# A helical minibinder against an Arthrobacter HPt domain protein

The target was an HPt domain-containing protein from Arthrobacter, possibly one domain of a longer chain. HPt (histidine phosphotransfer) domains typically relay phosphoryl groups in signalling pathways.

Target sequence: MPGADAAHRFAATYTRMLPARVERINQALDDGDDHQAMDAVLSLKISSAMVGALQMEQHCARLEDALARTDRTGAAAAGEDVTRHQAELEKVLRVPGNKLLPVQALDKEGCSTPNKTGTLESNQTH

The starting binder was a 90-residue miniprotein: MDREEERRLIREILEALRNGDFEEAQRILRDVNPEMRQMFSALIEFFQNYRLPEERRRHILRDVLEFFKEFFGDDPDFERDIRDLIREFR

Predicted structure:
Amino acid sequence: MPGADAAHRFAATYTRMLPARVERINQALDDGDDHQAMDAVLSLKISSAMVGALQMEQHCARLEDALARTDRTGAAAAGEDVTRHQAELEKVLRVPGNKLLPVQALDKEGCSTPNKTGTLESNQTH
Amino acid sequence: MDREEERRLIREILEALRNGDFEEAQRILRDVNPEMRQMFSALIEFFQNYRLPEERRRHILRDVLEFFKEFFGDDPDFERDIRDLIREFR
Repeated sequence: MPGADAAHRFAATYTRMLPARVERINQALDDGDDHQAMDAVLSLKISSAMVGALQMEQHCARLEDALARTDRTGAAAAGEDVTRHQAELEKVLRVPGNKLLPVQALDKEGCSTPNKTGTLESNQTH
Repeated sequence: MDREEERRLIREILEALRNGDFEEAQRILRDVNPEMRQMFSALIEFFQNYRLPEERRRHILRDVLEFFKEFFGDDPDFERDIRDLIREFR
């Protein structure tokens, strides 16, 4: 199946390039160069969207937003989240059979059952 | 043969994105195979939602071209085409 092989190759390509793309972000943040940081984060953001790495895309969006507001503390925090998530992705992608990054439902929650006031209607875990 | 047509379509989509011609990019997308269509759709939507200055758009498209160069790296003809496109996108 040509399509399945292509999807595997896309994920492998993303994984191979991920360390350099994150390092570019971190270097720009260390240098205090918001212009280069914005360039680097947008590049990672689009690559993440292309391969379906939606959680990394969200971390990149938060970093982008912090940079646009000149929020140094928020940018540093979002940059740490990018690096942390890179480590998580490398752990998952190191397994040869794991071709597609997980798209976590942000929360299927979210609500507890006999929970807070005994409403059971929010039990979505079947 | 499939590979040659695929290269042409990819080049045309990327040129349309460089020019900001999103209607043309979407039109070309319909001729791309379904799996690559999903990936390119994400790319086109990104540039549509972000009205980037030309310099930044060019920088990001260059990074996208490097992604495809890595993806197709065993095809010297395609690698040459990608390298030429990178020069055009500076």

The site lay mostly on helices, with a hydrophobic stretch (target F10, Y14, M17, L42, I46, M50 and V51) bordered by charged residues (target R9, R16, R21, R24, D39, K45 and E64). The binder approached it with helices 3 and 4 and the loop between them. None of these binders was made or assayed, so every structure and binding effect is a prediction. Each mutant was built on, and compared with, the best design up to that point, called the current lead.

## The surface around target I46 and D39

The first mutant, combining F46M in helix 3 with I60T in helix 4, was predicted to be deleterious. Binder F46 had rested on target L42 and I46, whereas methionine lay against target K45, I46 and A49. Binder position 60 also left target L42, shifting to I46. Uncovering that leucine may have been costly, although the two mutations could not be separated.

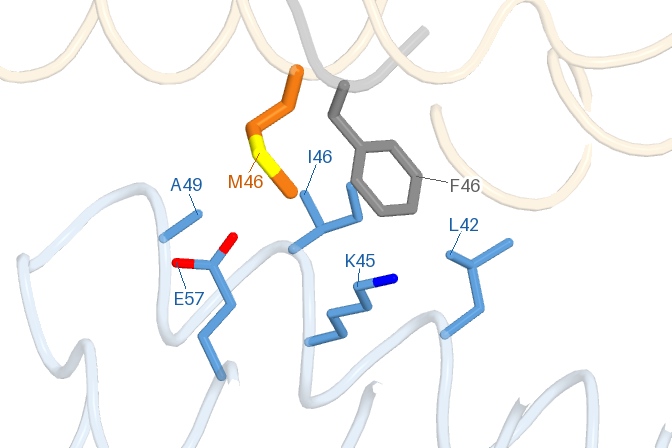
F46M near target L42, K45, I46 and A49, with the old side chain in gray, the new one in orange and target residues in blue. In every panel, a dashed line is a polar contact in that particular model; only those that persist from model to model count as bonds in the text.

Pairing F46I with F71W, in helix 4, had a strongly negative predicted effect. The isoleucine reached only target I46, while the tryptophan kept the old packing on target R9 and F10 and the backbone hydrogen bond to R9. Binder M36, I60 and F67 lost contact with target F10, L42 and M50, respectively, suggesting a broadly disturbed fit. The starting design remained the current lead.

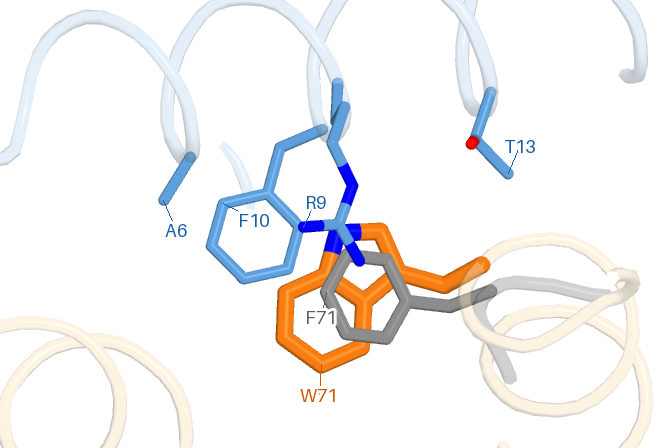
F71W beside target A6, R9, F10 and T13.

D63I, in helix 4, made the binder less likely to bind, by the model. The aspartate had formed a salt bridge with target R24 and hydrogen bonds with target R21 and S43. Isoleucine merely packed against S43. A hydrocarbon side chain cannot replace a carboxylate among arginines and a serine, which probably explained the loss.

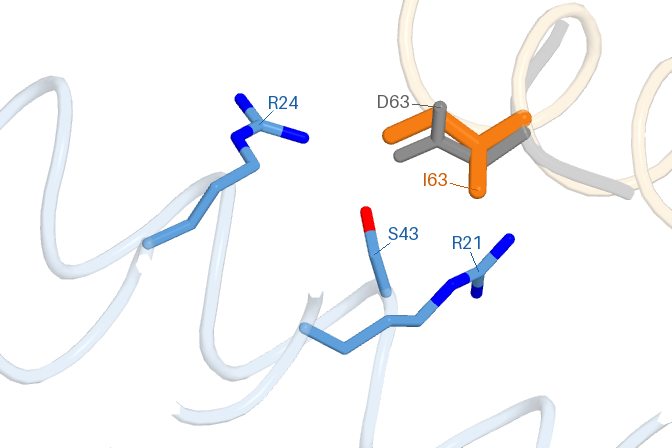
D63I among target R21, R24 and S43.

H59R, also in helix 4, was predicted to stabilize the complex. Histidine had simply leaned on target D39, whereas arginine formed a salt bridge with it. The longer, reliably charged side chain apparently suited this acidic spot, even though binder R56 lost contact with target L42. This mutant became the current lead.

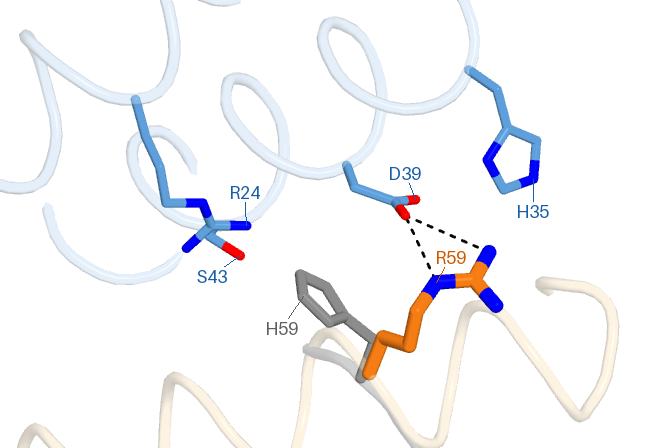
H59R with target R24, H35, D39 and S43.

## The F10–M17 patch and the K45 edge of the target

E35D in helix 3 together with F67L in helix 4 was predicted to be neutral. The shorter aspartate gave up the glutamate's packing and hydrogen bond at target G3. Binder F67 had spanned target T13, Y14, M17, M50 and V51, while leucine touched F10 and M17. Neither mutation was kept.

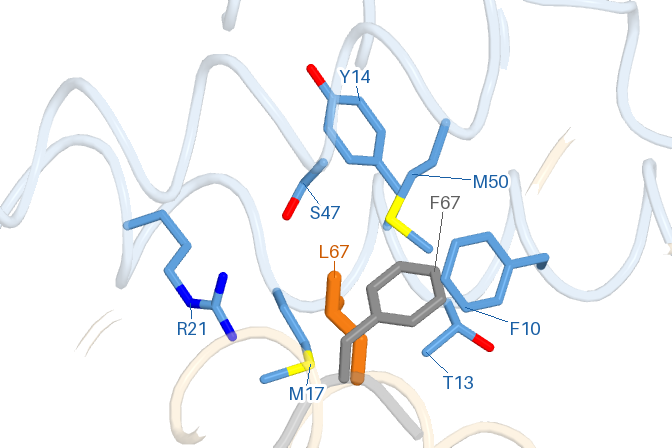
F67L amid target F10, T13, Y14, M17 and M50.

F67L alone likewise left predicted binding about the same and was not retained. Leucine again traded the ring's broad coverage for target F10 and M17, so a smaller hydrophobic group seemed adequate in this background. Taken with the previous mutant, this suggested that E35D had mattered little.

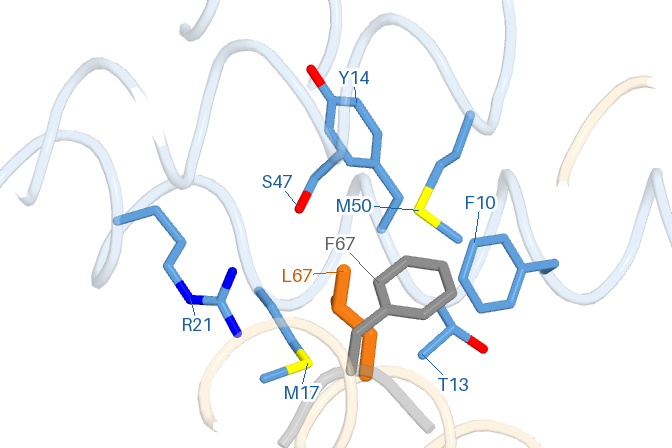
F67L on its own, with target F10, Y14, M17 and M50.

Y50H, in the loop between helices 3 and 4, was predicted to be beneficial. Tyrosine had packed on target L42 and E64 and hydrogen-bonded to target K45 and E64. In this model, histidine kept only the bond to K45. The contacts did not explain the gain, though a smaller side chain may have fitted this edge more easily. The mutant took over as the current lead.

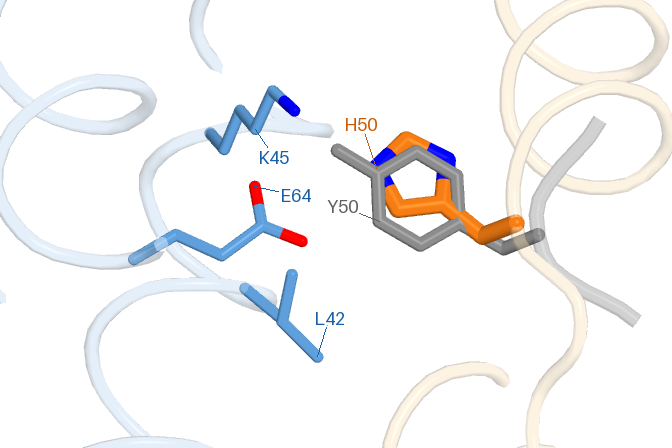
Y50H next to target L42, K45 and E64.

With L43M in helix 3 and F71Y in helix 4, the predicted effect was positive. Methionine kept the leucine's contact with target M50 but not that with I46. Tyrosine still packed on target R9 and F10, came off T13, and added a hydrogen bond to R9. A hydroxylated ring plausibly suited this boundary between hydrophobic and charged surface, but neither mutation was tried alone. Both entered the current lead.

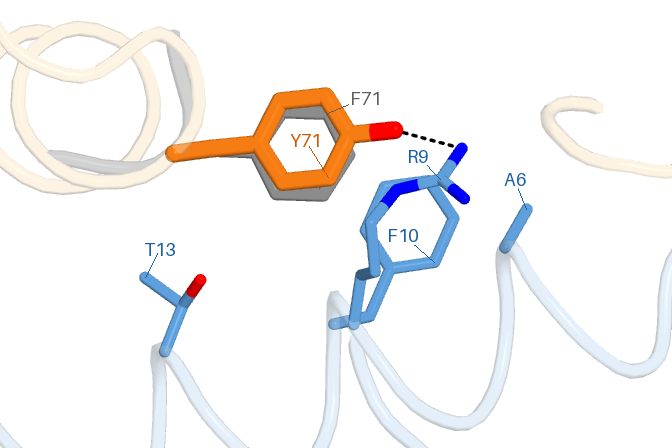
F71Y against target A6, R9, F10 and T13.

F67L, applied to this new background, was predicted to destabilize the complex. As before, leucine touched target F10 and M17 in place of the ring's wider footprint. This time binder I60 also drew away from target D39 and S43, and binder E66 from target M17. Tolerance of the smaller residue thus seemed to depend on the rest of the interface.

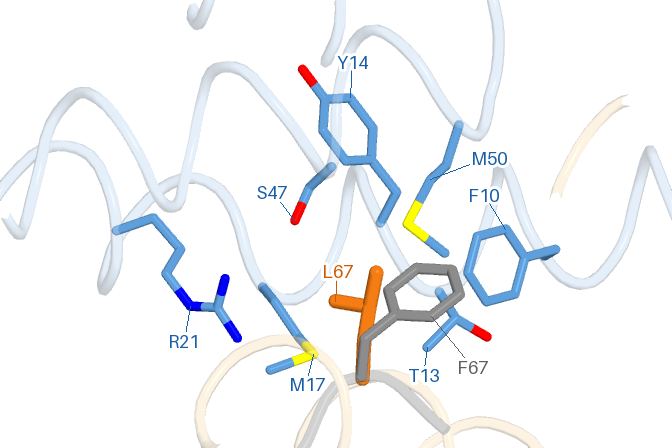
F67L surrounded by target F10, T13, Y14, M17 and M50.

Combining F67L with M39P, in helix 3, was predicted to be deleterious. Proline preserved the methionine's contacts with target F10 and M50, while leucine lay on target F10, T13 and Y14, leaving M17, M50 and V51. Proline can strain a helix, but F67L alone had already been unfavorable here, so the proline's share was unknown. The current lead kept both original residues.

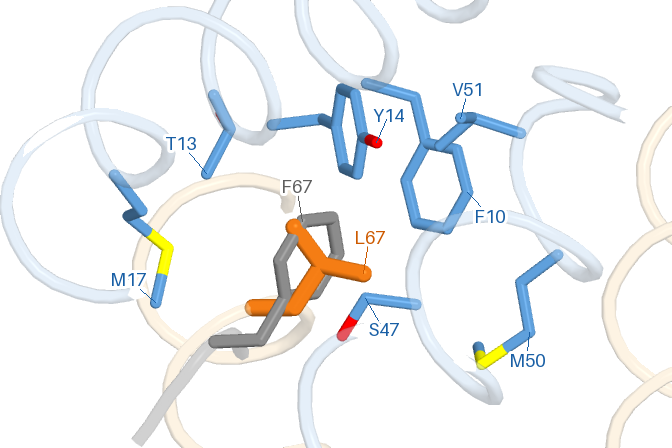
F67L with target F10, T13, Y14, M50 and V51.

M36L, in helix 3, made no appreciable difference to predicted binding and was set aside. Leucine sat on target F10 as methionine had, suggesting that either aliphatic side chain could cover the ring.

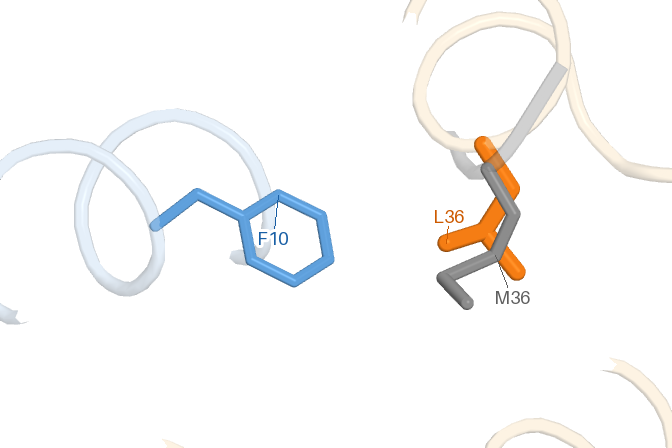
M36L beside target F10.

## The target face from D39 to M50

R59W with V64D, both in helix 4, was less likely to bind, by the model. Tryptophan replaced the salt bridge to target D39 with simple packing. Binder V64 had nestled against target I46 and M50, whereas aspartate only grazed I46. Either losing the ion pair or placing a charge against hydrophobic surface could have been responsible, and the mutant was discarded.

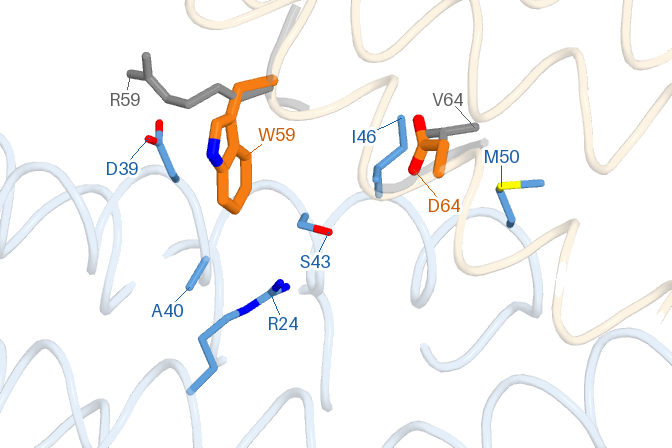
R59W and V64D with target D39, S43, I46 and M50.

F46D together with the reversion H50Y was predicted to be strongly deleterious. Aspartate formed a salt bridge with target K45 but abandoned the phenylalanine's packing on target L42, K45 and I46. Tyrosine regained its earlier packing on target L42 and E64, while binder A42 and M43 left target A49 and M50. An exposed ion pair probably could not repay the lost hydrophobic burial, although undoing Y50H may have contributed. Neither mutation was adopted.

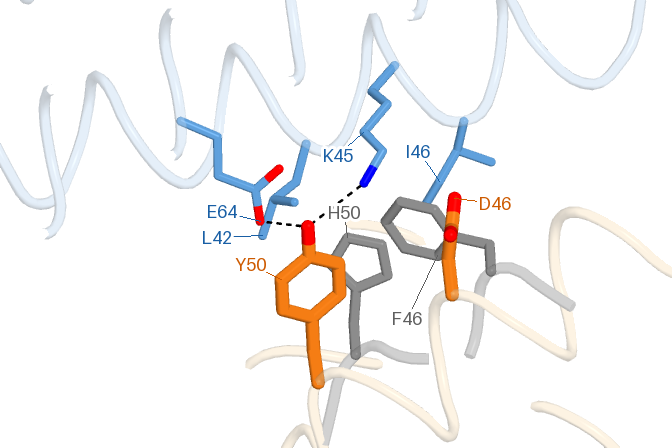
H50Y and F46D near target L42, K45, I46 and E64.

M39I with F46I, both in helix 3, had a neutral predicted effect and was not carried forward. Binder I39 covered target F10 and M50 as methionine had, and binder I46 held target K45 and I46 while missing L42. A ring at binder position 46 was therefore dispensable in this setting. The earlier large loss with F46I may have reflected its partner F71W or the different background.

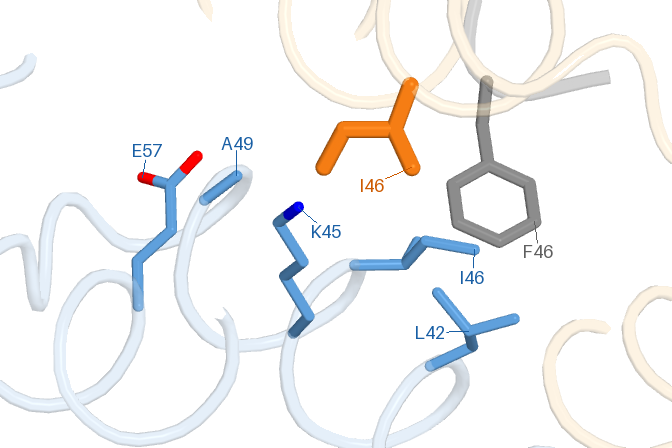
F46I facing target L42, K45, I46 and A49.

## The polar rim

G73K, in the loop after helix 4, combined with I82F in helix 5, was more likely to bind, by the model. Neither original residue had touched the target consistently, nor did F82, and the lysine sat near the like charge of target R16. A salt bridge appeared between binder E6 and target R9, but it had also appeared in the preceding neutral mutant. The contacts offered no clear explanation, and an effect on the binder's own fold was possible. This mutant became the current lead.

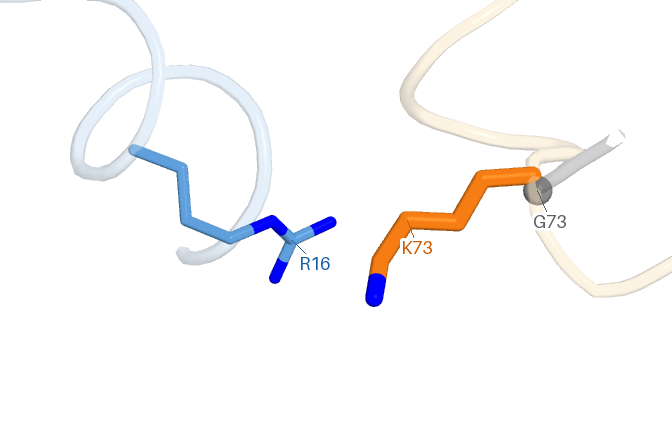
G73K near target R16.

R56Q with E70T, both in helix 4, was predicted to be neutral. Binder R56 had engaged target H35 and M38 and formed a salt bridge with D39, whereas glutamine made only a hydrogen bond to D39. Threonine kept the glutamate's packing on target T13 and M17 but lost the salt bridge to R16. These ion pairs appeared dispensable, perhaps because binder R59 could still serve target D39. The current lead was unchanged.

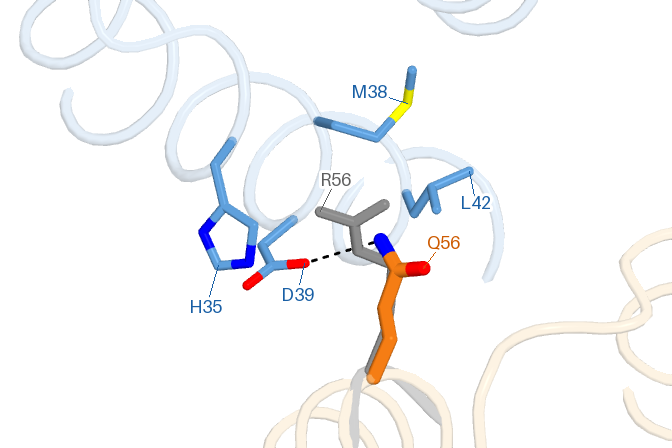
R56Q with target H35, M38, D39 and L42.

H50T, in the loop after helix 3, left the predicted stability of the complex much as it was, so histidine stayed. In the current lead it hydrogen-bonded to target K45 and E64 and packed on K45, whereas threonine hardly reached E64. The earlier advantage over tyrosine may therefore have come from reduced bulk rather than specific bonds.

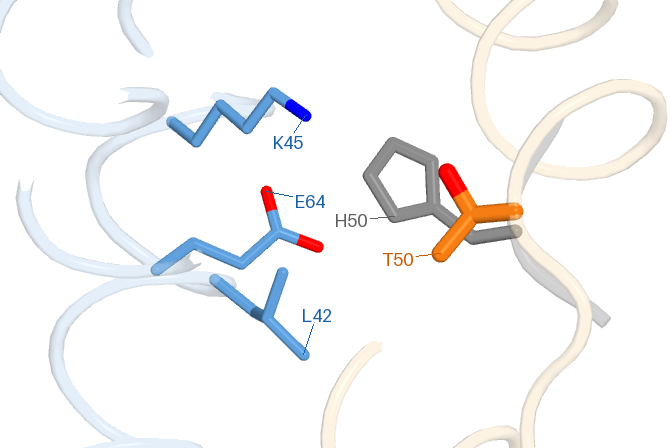
H50T beside target L42, K45 and E64.

The loop mutation K73D was predicted to be neutral and was not kept. It removed the like charge near target R16, but the aspartate found no lasting partner, although binder E70 gained a backbone hydrogen bond to R16. Charge at this position seemed unimportant, leaving the loss of glycine or I82F as likelier sources of the earlier gain.

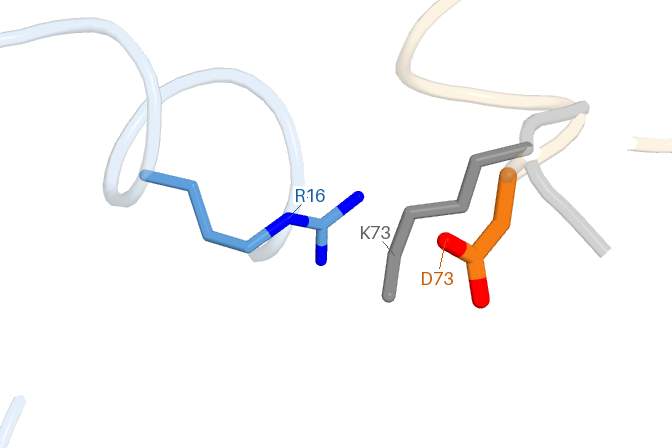
K73D near target R16.

## The interface as a whole

The best design carried L43M, Y50H, H59R, F71Y, G73K and I82F. It was predicted to be far more likely to bind than the starting design, with a confidently modelled interface.

Final sequence: MDREEERRLIREILEALRNGDFEEAQRILRDVNPEMRQMFSAMIEFFQNHRLPEERRRRILRDVLEFFKEYFKDDPDFERDFRDLIREFR

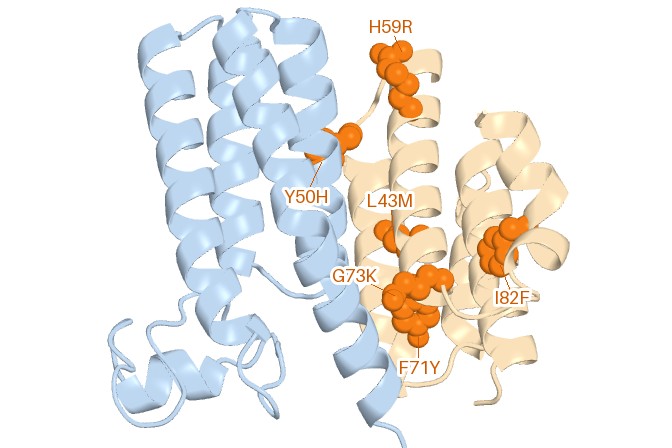
The whole final complex, with the target in pale blue, the binder in pale orange and side chains that differ from the start as orange spheres.

The predictions favored continuous hydrophobic cover of target F10, M17, L42, I46 and M50, supplied largely by binder positions 36, 39, 43, 46, 60, 64 and 67. Phenylalanine was the safer choice at 67 and served well at 46, while 36 accepted leucine and isoleucines at 39 and 46 were tolerated together. Around this core, they favored aspartate at binder 63 facing target R21, R24 and S43, arginine at 59 facing target D39, and a polar residue smaller than tyrosine at 50. Tyrosine at 71, against target R9 and F10, was favored jointly with methionine at 43. Binder positions 35, 56, 70 and 73 appeared permissive.

The clearest thing to avoid was a hydrophobic replacement for binder D63. On the weaker evidence of paired mutations, the predictions also disfavored acidic residues at binder 46 and 64, which face hydrophobic surface, and tryptophan at 59 or 71.